User: The target is a leucine-rich repeat-containing N-terminal plant-type domain-containing protein from Pentapetalae.

Target sequence: MLKHRVLKNQNLQGSLPPDLSRFPYLQEIDLSRNYLNGTIPREWGATQMVNISMVGNRFTGPIPKEIGNISTLVNFTVEFNQFSGVLPPELGNLSRLEKLHLTSNKFTGPLPAAFEKLTALKDFRIGDNQFTGEIPNLIQNWTNLQKLVIQGSGLSGPIPPGIAVLEKMTDLRISDLQGNGTGAPFPPLANLTKLKILILRSCNIIGRIPDFVGEFTSLKTLDLSFNKLDGEIPDNFLGVKQAAYIYLTGNQLNGTVPDWIIKDGKSV

Starting binder: GKLVVDDEKLAELLEEEGFDEQDIDIALFLAALMTAEQFEELYEEKVIDSDDDDDDDDDDEYIIIQMLKAIQEAKV

Structure prediction before any mutation:
């Protein structure tokens, strides 16, 4: 079990070998936190890998379309590298994919339409990239999704209404959405009752904080800062008092701030 | 690169240490990652220049040292 992590953080240098036929039993590899460079060889598409982590290296170039041929792939994490180019639509063929982490790279272009097929997806993270286009409504197909991180991705709003069906969500983190319109209303999150982290920072959200936010009694973090929210804090907001962090700054809210927010030293 | 390893000998050495087929493939992969120069640098750092065991609280460190020792012995 632990041996698949043996190469993590070992000061490794060099580049990925293209010929994996020598390693017929290799199913899991964790190369994270090294100084590896070069590209992912297209030949890796001919493998039976289940878990691949390359987090925190010096990798460059695109994700090869042939990675979409690894039908066994469950976890693919390549955060904190210099990967670039557009995401290949063929990644949509990864029918067992549960975790796709692309945060902190140089990816461009829109999210491929073929990603609608990633119905096993539980954890999707694309922050700190140069993506374009809107957050696509196709995310409604990710009915197993538990974690969504789109912080500083380059994508624009609005947050699609199809998010309403993602009832397994525990961590929703969206920030810094691009956009030039008058804003969009608060997304329809009423049924996401398992939320522990809700961050919708700088998402150009207008209107009032809906009453359903007070129903999120499992929240540890609520961040609605730097939007265009107006009106008063909902009467039932005490329902989120268990949260360690509440950020409402940078909005157009009015009315009185509840005493429990001030006395507990939470940020407003 | 220039690092050439007798794969069969490496596998035998690691089998004797109780490593399974997947872990042996990890060791072969490690050898394939590196040039001979990179291997010598890593071997020097991890095996020769390492402090005593009281600073090594990670089973992964022990396991990679065993892999590096086997690679050193199986080098061509």
């Amino acid at each position: 079990m632990l041996k698949h992590r043996v190469l993590k953080n070992q000061n490794l240098q060099g580049s990925l070998p293209p010929d994996l036929s020598r390693f017929p039993y290799l199913q899991e590899i964790d190369l994270s936190r090294n100084y590896l460079n070069g590209t992912i060889p297209r030949e890796w598409g001919a493998t039976q890998m289940v878990n691949i982590s390359m987090v925190g290296n010096r990798f460059t170039g695109p994700i090869p379309k042939e990675i979409g041929n690894i039908s066994t792939l469950v976890n693919f994490t390549v955060e904190f590298n210099q990967f670039s180019g557009v995401l290949p639509p063929e990644l949509g063929n990864l029918s067992r994919l549960e975790k796709l982490h692309l945060t902190s790279n140089k990816f461009t272009g829109p999210l491929p339409a073929a990603f609608e097929k990633l119905t096993a997806l539980k954890d999707f993270r694309i922050g700190d990239n140069q993506f374009t286009g809107e957050i696509p409504n196709l995310i409604q197909n990710w009915t197993n999704l538990q974690k969504l991180v789109i912080q500083g991705s380059g994508l624009s709003g609005p947050i699609p209404p199809g998010i309403a069906v993602l009832e397994k969500m525990t961590d929703l983190r969206i920030s810094d959405l691009q956009g030039n319109g008058t804003g969009a209303p608060f997304p329809p999150l009423a049924n996401l009752t398992k939320l522990k982290i809700l961050i919708l920072r700088s998402c150009n959200i207008i209107g009032r904080i809906p009453d359903f936010v007070g129903e999120f009694t499992s929240l540890k973090t609520l961040d609605l800062s730097f939007n265009k929210l107006d009106g008063e804090i909902p009467d039932n907001f005490l329902g989120v008092k268990q949260a360690a962090y509440i950020y409402l700054t940078g909005n157009q809210l009015n009315g009185t701030v509840p005493d429990w927010i001030i006395k507990d030293g939470k940020s407003v | 690169g220039k690092l050439v390893v007798d794969d069969e000998k490496l596998a035998e050495l690691l089998e004797e240490e109780g490593f399974d087929e997947q872990d042996i493939d990890i060791a072969l992969f490690l050898a394939a990652l590196m040039t001979a120069e990179q291997f010598e640098e890593l071997y020097e750092e991890k095996v020769i220049d390492s402090d005593d065991d009281d600073d090594d609280d990670d089973d992964d460190e022990y396991i990679i040292i065993q892999m590096l020792k086997a690679i050193q012995e199986a080098k061509v």

Every structure and binding outcome here is computed, not measured.

Would the D23E, D25N, L33K design be preferred over the starting binder?

Advisor: No, it is predicted to bind far worse, with no reliable placement. Originally, binder Asp23 forms a salt bridge with target Lys3, Asp25 hydrogen-bonds to the target backbone at Tyr25 and Leu26, and Leu33 touches target Leu16 and Leu36. Any of the substitutions could be responsible.

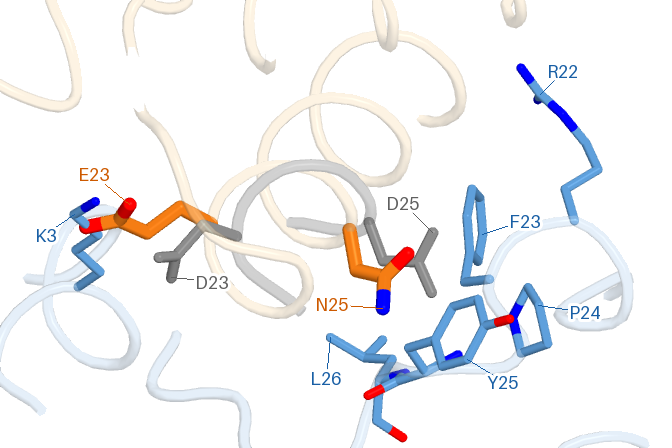
D23E and D25N overlaid on the starting pose near target Lys3 and Tyr25, with old side chains gray, new ones orange and target residues blue. The close-ups each come from a single predicted structure, whose polar contacts are dashed; the discussion ignores those that don't recur across predictions.

User: Is the F29M, L42M design worse at binding than the starting binder?

Advisor: No, it is predicted to be better and becomes the current lead. Binder Met29 keeps target Pro17, Phe23, Ile29 and Trp44 but gives up Leu20, Leu26 and Leu31. In helix 3, Met42 rests against target Gln10, which Leu42 only grazed. These contacts don't clearly explain the gain.

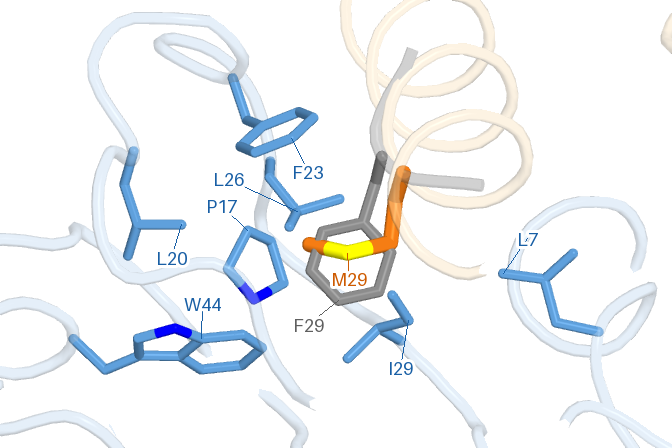
F29M among target Pro17, Phe23, Ile29 and Trp44.

User: True or false: adding E21P, I64F and Q66R strengthens binding.

Advisor: True, predicted binding improves, and all three carry forward. Binder Phe64, in helix 4, adds target Leu7 to the Val6 and Gln10 contacts, so its larger ring may cover more nonpolar surface. Pro21 still touches target Tyr25, and position 66 still has no lasting contact. The credit can't be divided.

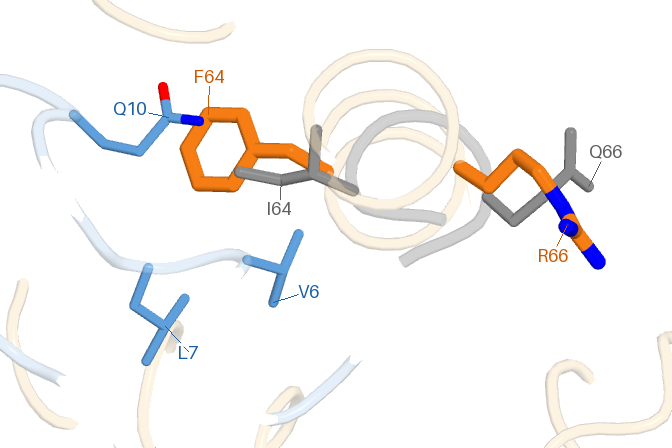
I64F and Q66R, with target Val6, Leu7 and Gln10.

User: Would Q22E, D23N, A32M be preferred over the current lead?

Advisor: No, the lead is predicted to bind far better, and the variant has no dependable pose. In the lead's helix 2, Gln22 hydrogen-bonds to the target backbone at Gln27 and Glu28, Asp23 pairs with target Lys3, and Ala32 sits against target Pro17. Losing an amide donor, losing a charge or crowding could each matter.

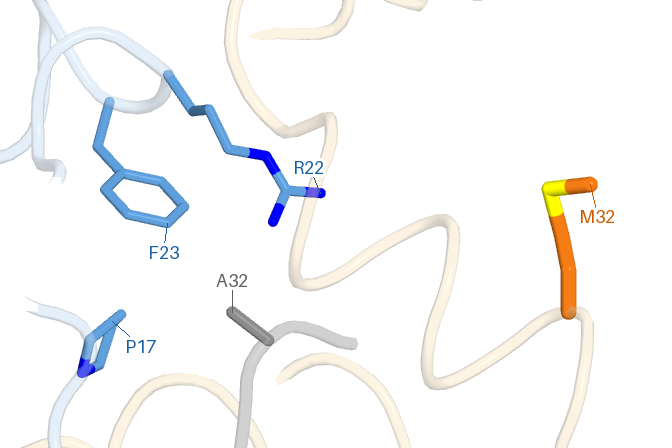
A32M overlaid on the lead's pose beside target Pro17, Arg22 and Phe23.

User: Is D25E, L33Q, D60E worse at binding?

Advisor: Yes, far worse in the prediction, and its placement is uncertain. It lengthens the binder's backbone-binding Asp25, extends Asp60 beside target Val6, and makes position 33 polar next to target Leu16, which may forfeit hydrophobic contact.

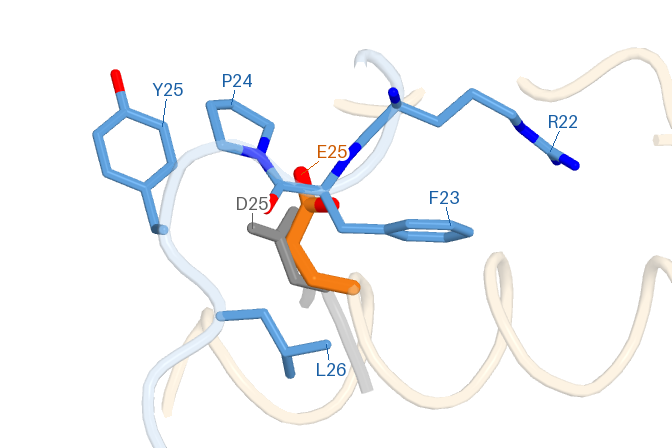
D25E overlaid on the lead's pose near target Phe23, Tyr25 and Leu26.

User: True or false: D25Q with L33Y strengthens binding.

Advisor: False; predicted binding is much weaker, without a trustworthy pose. Glutamine removes the charge of binder Asp25, while tyrosine adds bulk where Leu33 meets target Leu16 and makes a backbone hydrogen bond with target Gly14. Either might upset the fit.

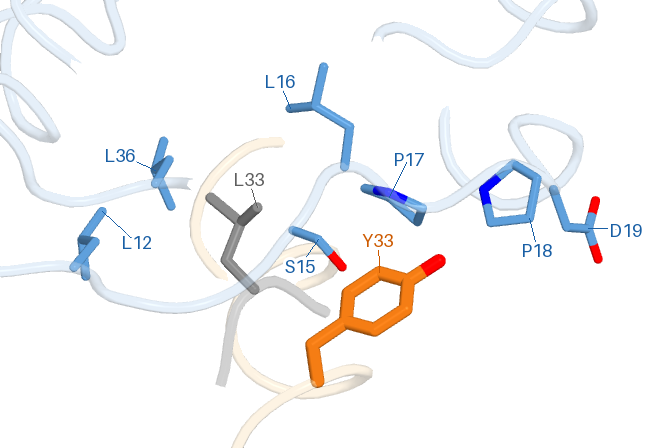
L33Y overlaid on the lead's pose near target Leu12, Leu16 and Leu36.

User: Would D25A, K46I, D60E be preferred?

Advisor: No, the predictions strongly favor the lead and cannot place this design with confidence. Alanine lacks the carboxylate that binder Asp25 offers the target backbone, and isoleucine cannot replace Lys46's side-chain hydrogen bonding to target Gln10. The role of D60E is unresolved.

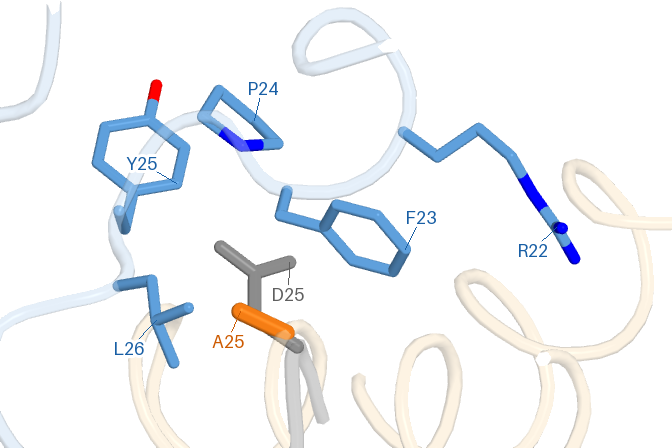
D25A beside target Phe23, Tyr25 and Leu26.

User: Is M29F with E61D worse at binding?

Advisor: No, it is predicted to be comparable, so the lead stays. Binder Phe29 adds target Leu7, Leu20 and Leu31, and Asp61 keeps the hydrogen bond to target Gln10. Binder Leu33 shifts from target Gly14 and Leu16 to Leu12 and Leu36, so gains and losses may cancel.

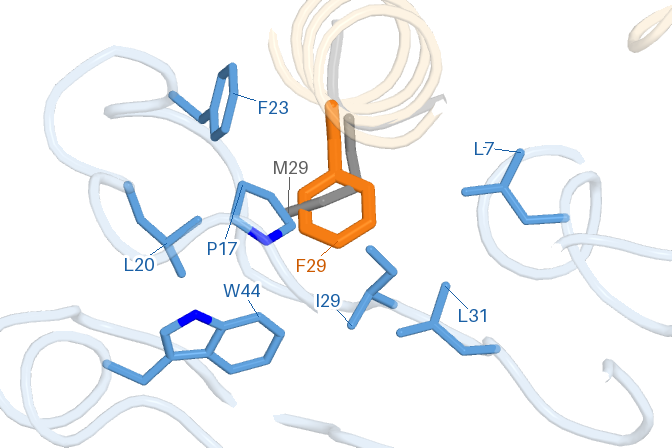
M29F among target Leu7, Leu20, Phe23, Leu31 and Trp44.

User: True or false: A32N with D60N strengthens binding.

Advisor: False; predicted binding weakens. Binder Asn32 keeps target Pro17, reaches Phe23 and hydrogen-bonds to Arg22, while Asn60 still touches target Val6. The added contacts don't explain the decline, though partly burying a polar group could be costly.

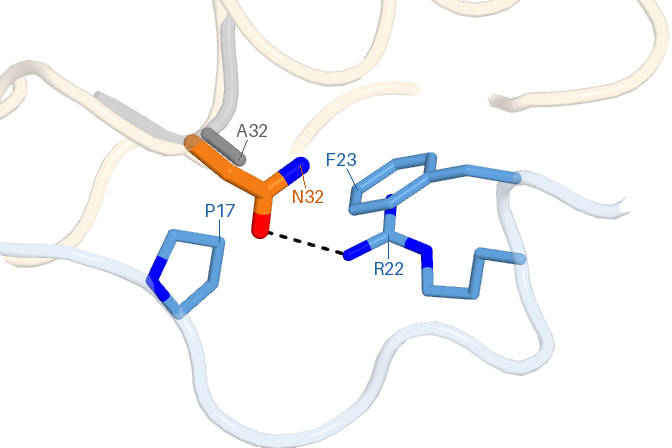
A32N with target Pro17, Arg22 and Phe23.

User: Would D25E, E61D, E73K be preferred?

Advisor: No, the lead is predicted to bind better. Binder Glu25 keeps the backbone hydrogen bonds and adds target Pro24, but Asp61 loses target Gln10 and Gln22 loses target Leu26. Position 73 stays off the interface. Since D25E holds a pose here, its earlier loss of pose probably involved L33Q or D60E.

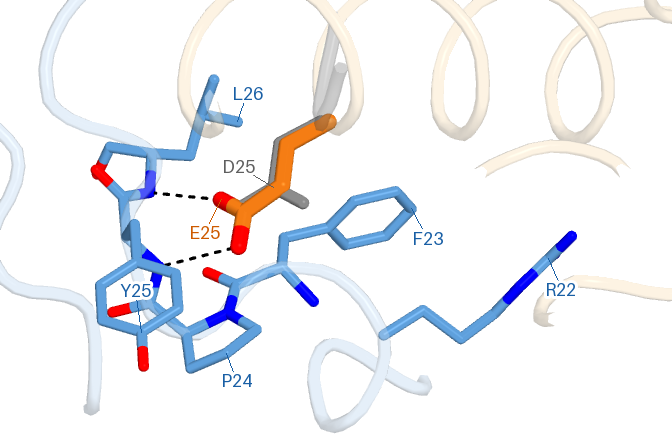
D25E against target Phe23, Pro24, Tyr25 and Leu26.

User: Is I26M, L28I, A32E worse at binding?

Advisor: Yes, it is predicted to be worse. Binder Met26 adds target Val6 to His4 and Leu7, Ile28 keeps target Phe23, and Glu32 gains a salt bridge with target Arg22. As with Asn32, a polar group beside target Pro17 may cost more than it earns, but the contacts alone don't show why.

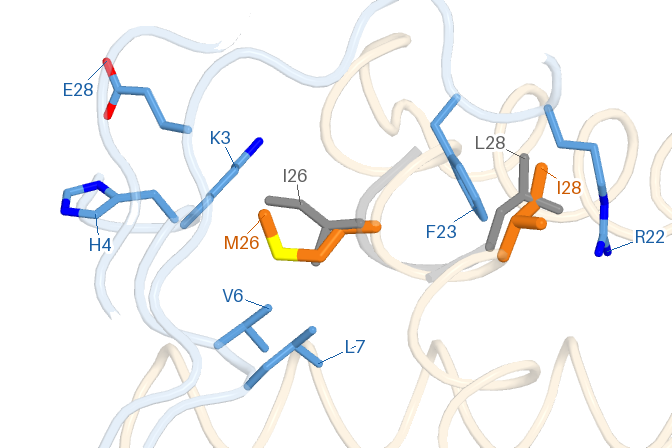
I26M and L28I near target His4, Val6, Leu7 and Phe23.

User: True or false: D23Y, M29F and M67F together strengthen binding.

Advisor: True, predicted binding improves, making this the current lead. Binder Tyr23 trades the salt bridge with target Lys3 for contact with His4 and Val6. Phe67 stays on target Val6, and Phe29 regains its broader hydrophobic contacts. M29F brought no gain alongside E61D, which hints that the new rings near target Val6 help.

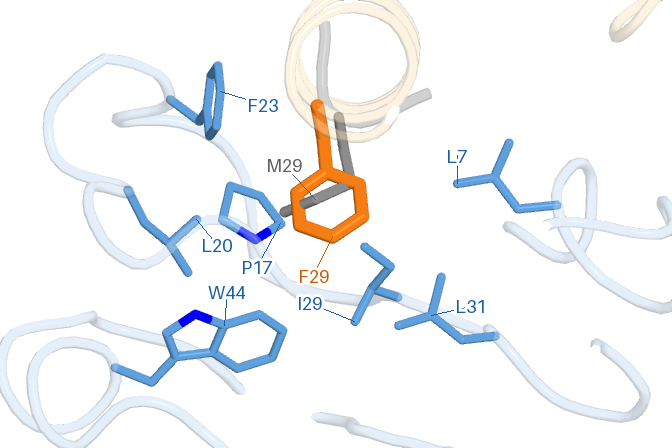
M29F with target Leu7, Pro17, Phe23, Ile29 and Trp44.

User: Would P21A, F29R, F64I be preferred?

Advisor: No, it is predicted to bind far worse, in a different pose. Binder Arg29 forms a salt bridge with target Asp128, while Ala21 and Ile64 have no stable contacts. The hydrophobic patch that held Phe29 plausibly rejects a charge.

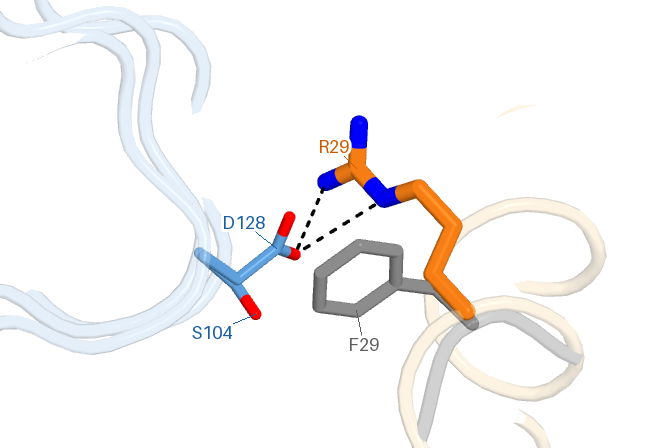
F29R near target Ser104 and Asp128, with the previous binder overlaid on the new pose.

User: Is D25P, L28Y, K46H worse at binding?

Advisor: Yes, predicted binding is far worse. Binder Pro25 touches target Leu26 but loses the backbone hydrogen bonds, and proline may also distort helix 2. Tyr28 keeps target Phe23, while His46 only brushes target Gln10. The lost polar anchors are a likely cause.

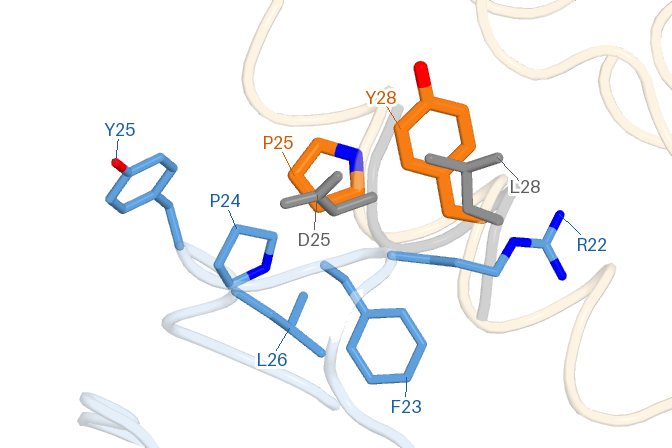
D25P and L28Y near target Phe23, Tyr25 and Leu26.

User: Which design is best overall, and what does this target want?

Advisor: The best carries E21P, D23Y, L42M, I64F, Q66R and M67F, with Phe29 restored. It is predicted to bind far better than the start, with a confidently modelled interface.

Final binder: GKLVVDDEKLAELLEEEGFDPQYIDIALFLAALMTAEQFEEMYEEKVIDSDDDDDDDDDDEYIFIRFLKAIQEAKV

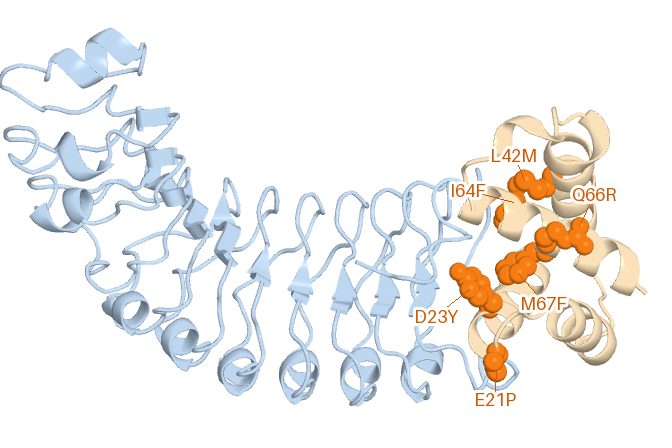
The final complex, with the target pale blue, the binder pale orange and side chains that differ from the start as orange spheres.

The predictions favor a hydrophobic face on binder helix 2: Phe or Met at 29 against target Phe23, Ile29 and Trp44, flanked by Ile26, Leu28, Leu30, Leu33 and a small Ala32. Aromatics at binder positions 23, 64 and 67 suit the surface around target Val6. Binder Asp25 and Gln22 bond to the target backbone, while Lys46 and Glu61 engage target Gln10.

They disfavor designs that replace binder Asp25 or Leu33, enlarge Ala32, or put a charge at 29. These substitutions always came with others, so their individual costs remain inferences.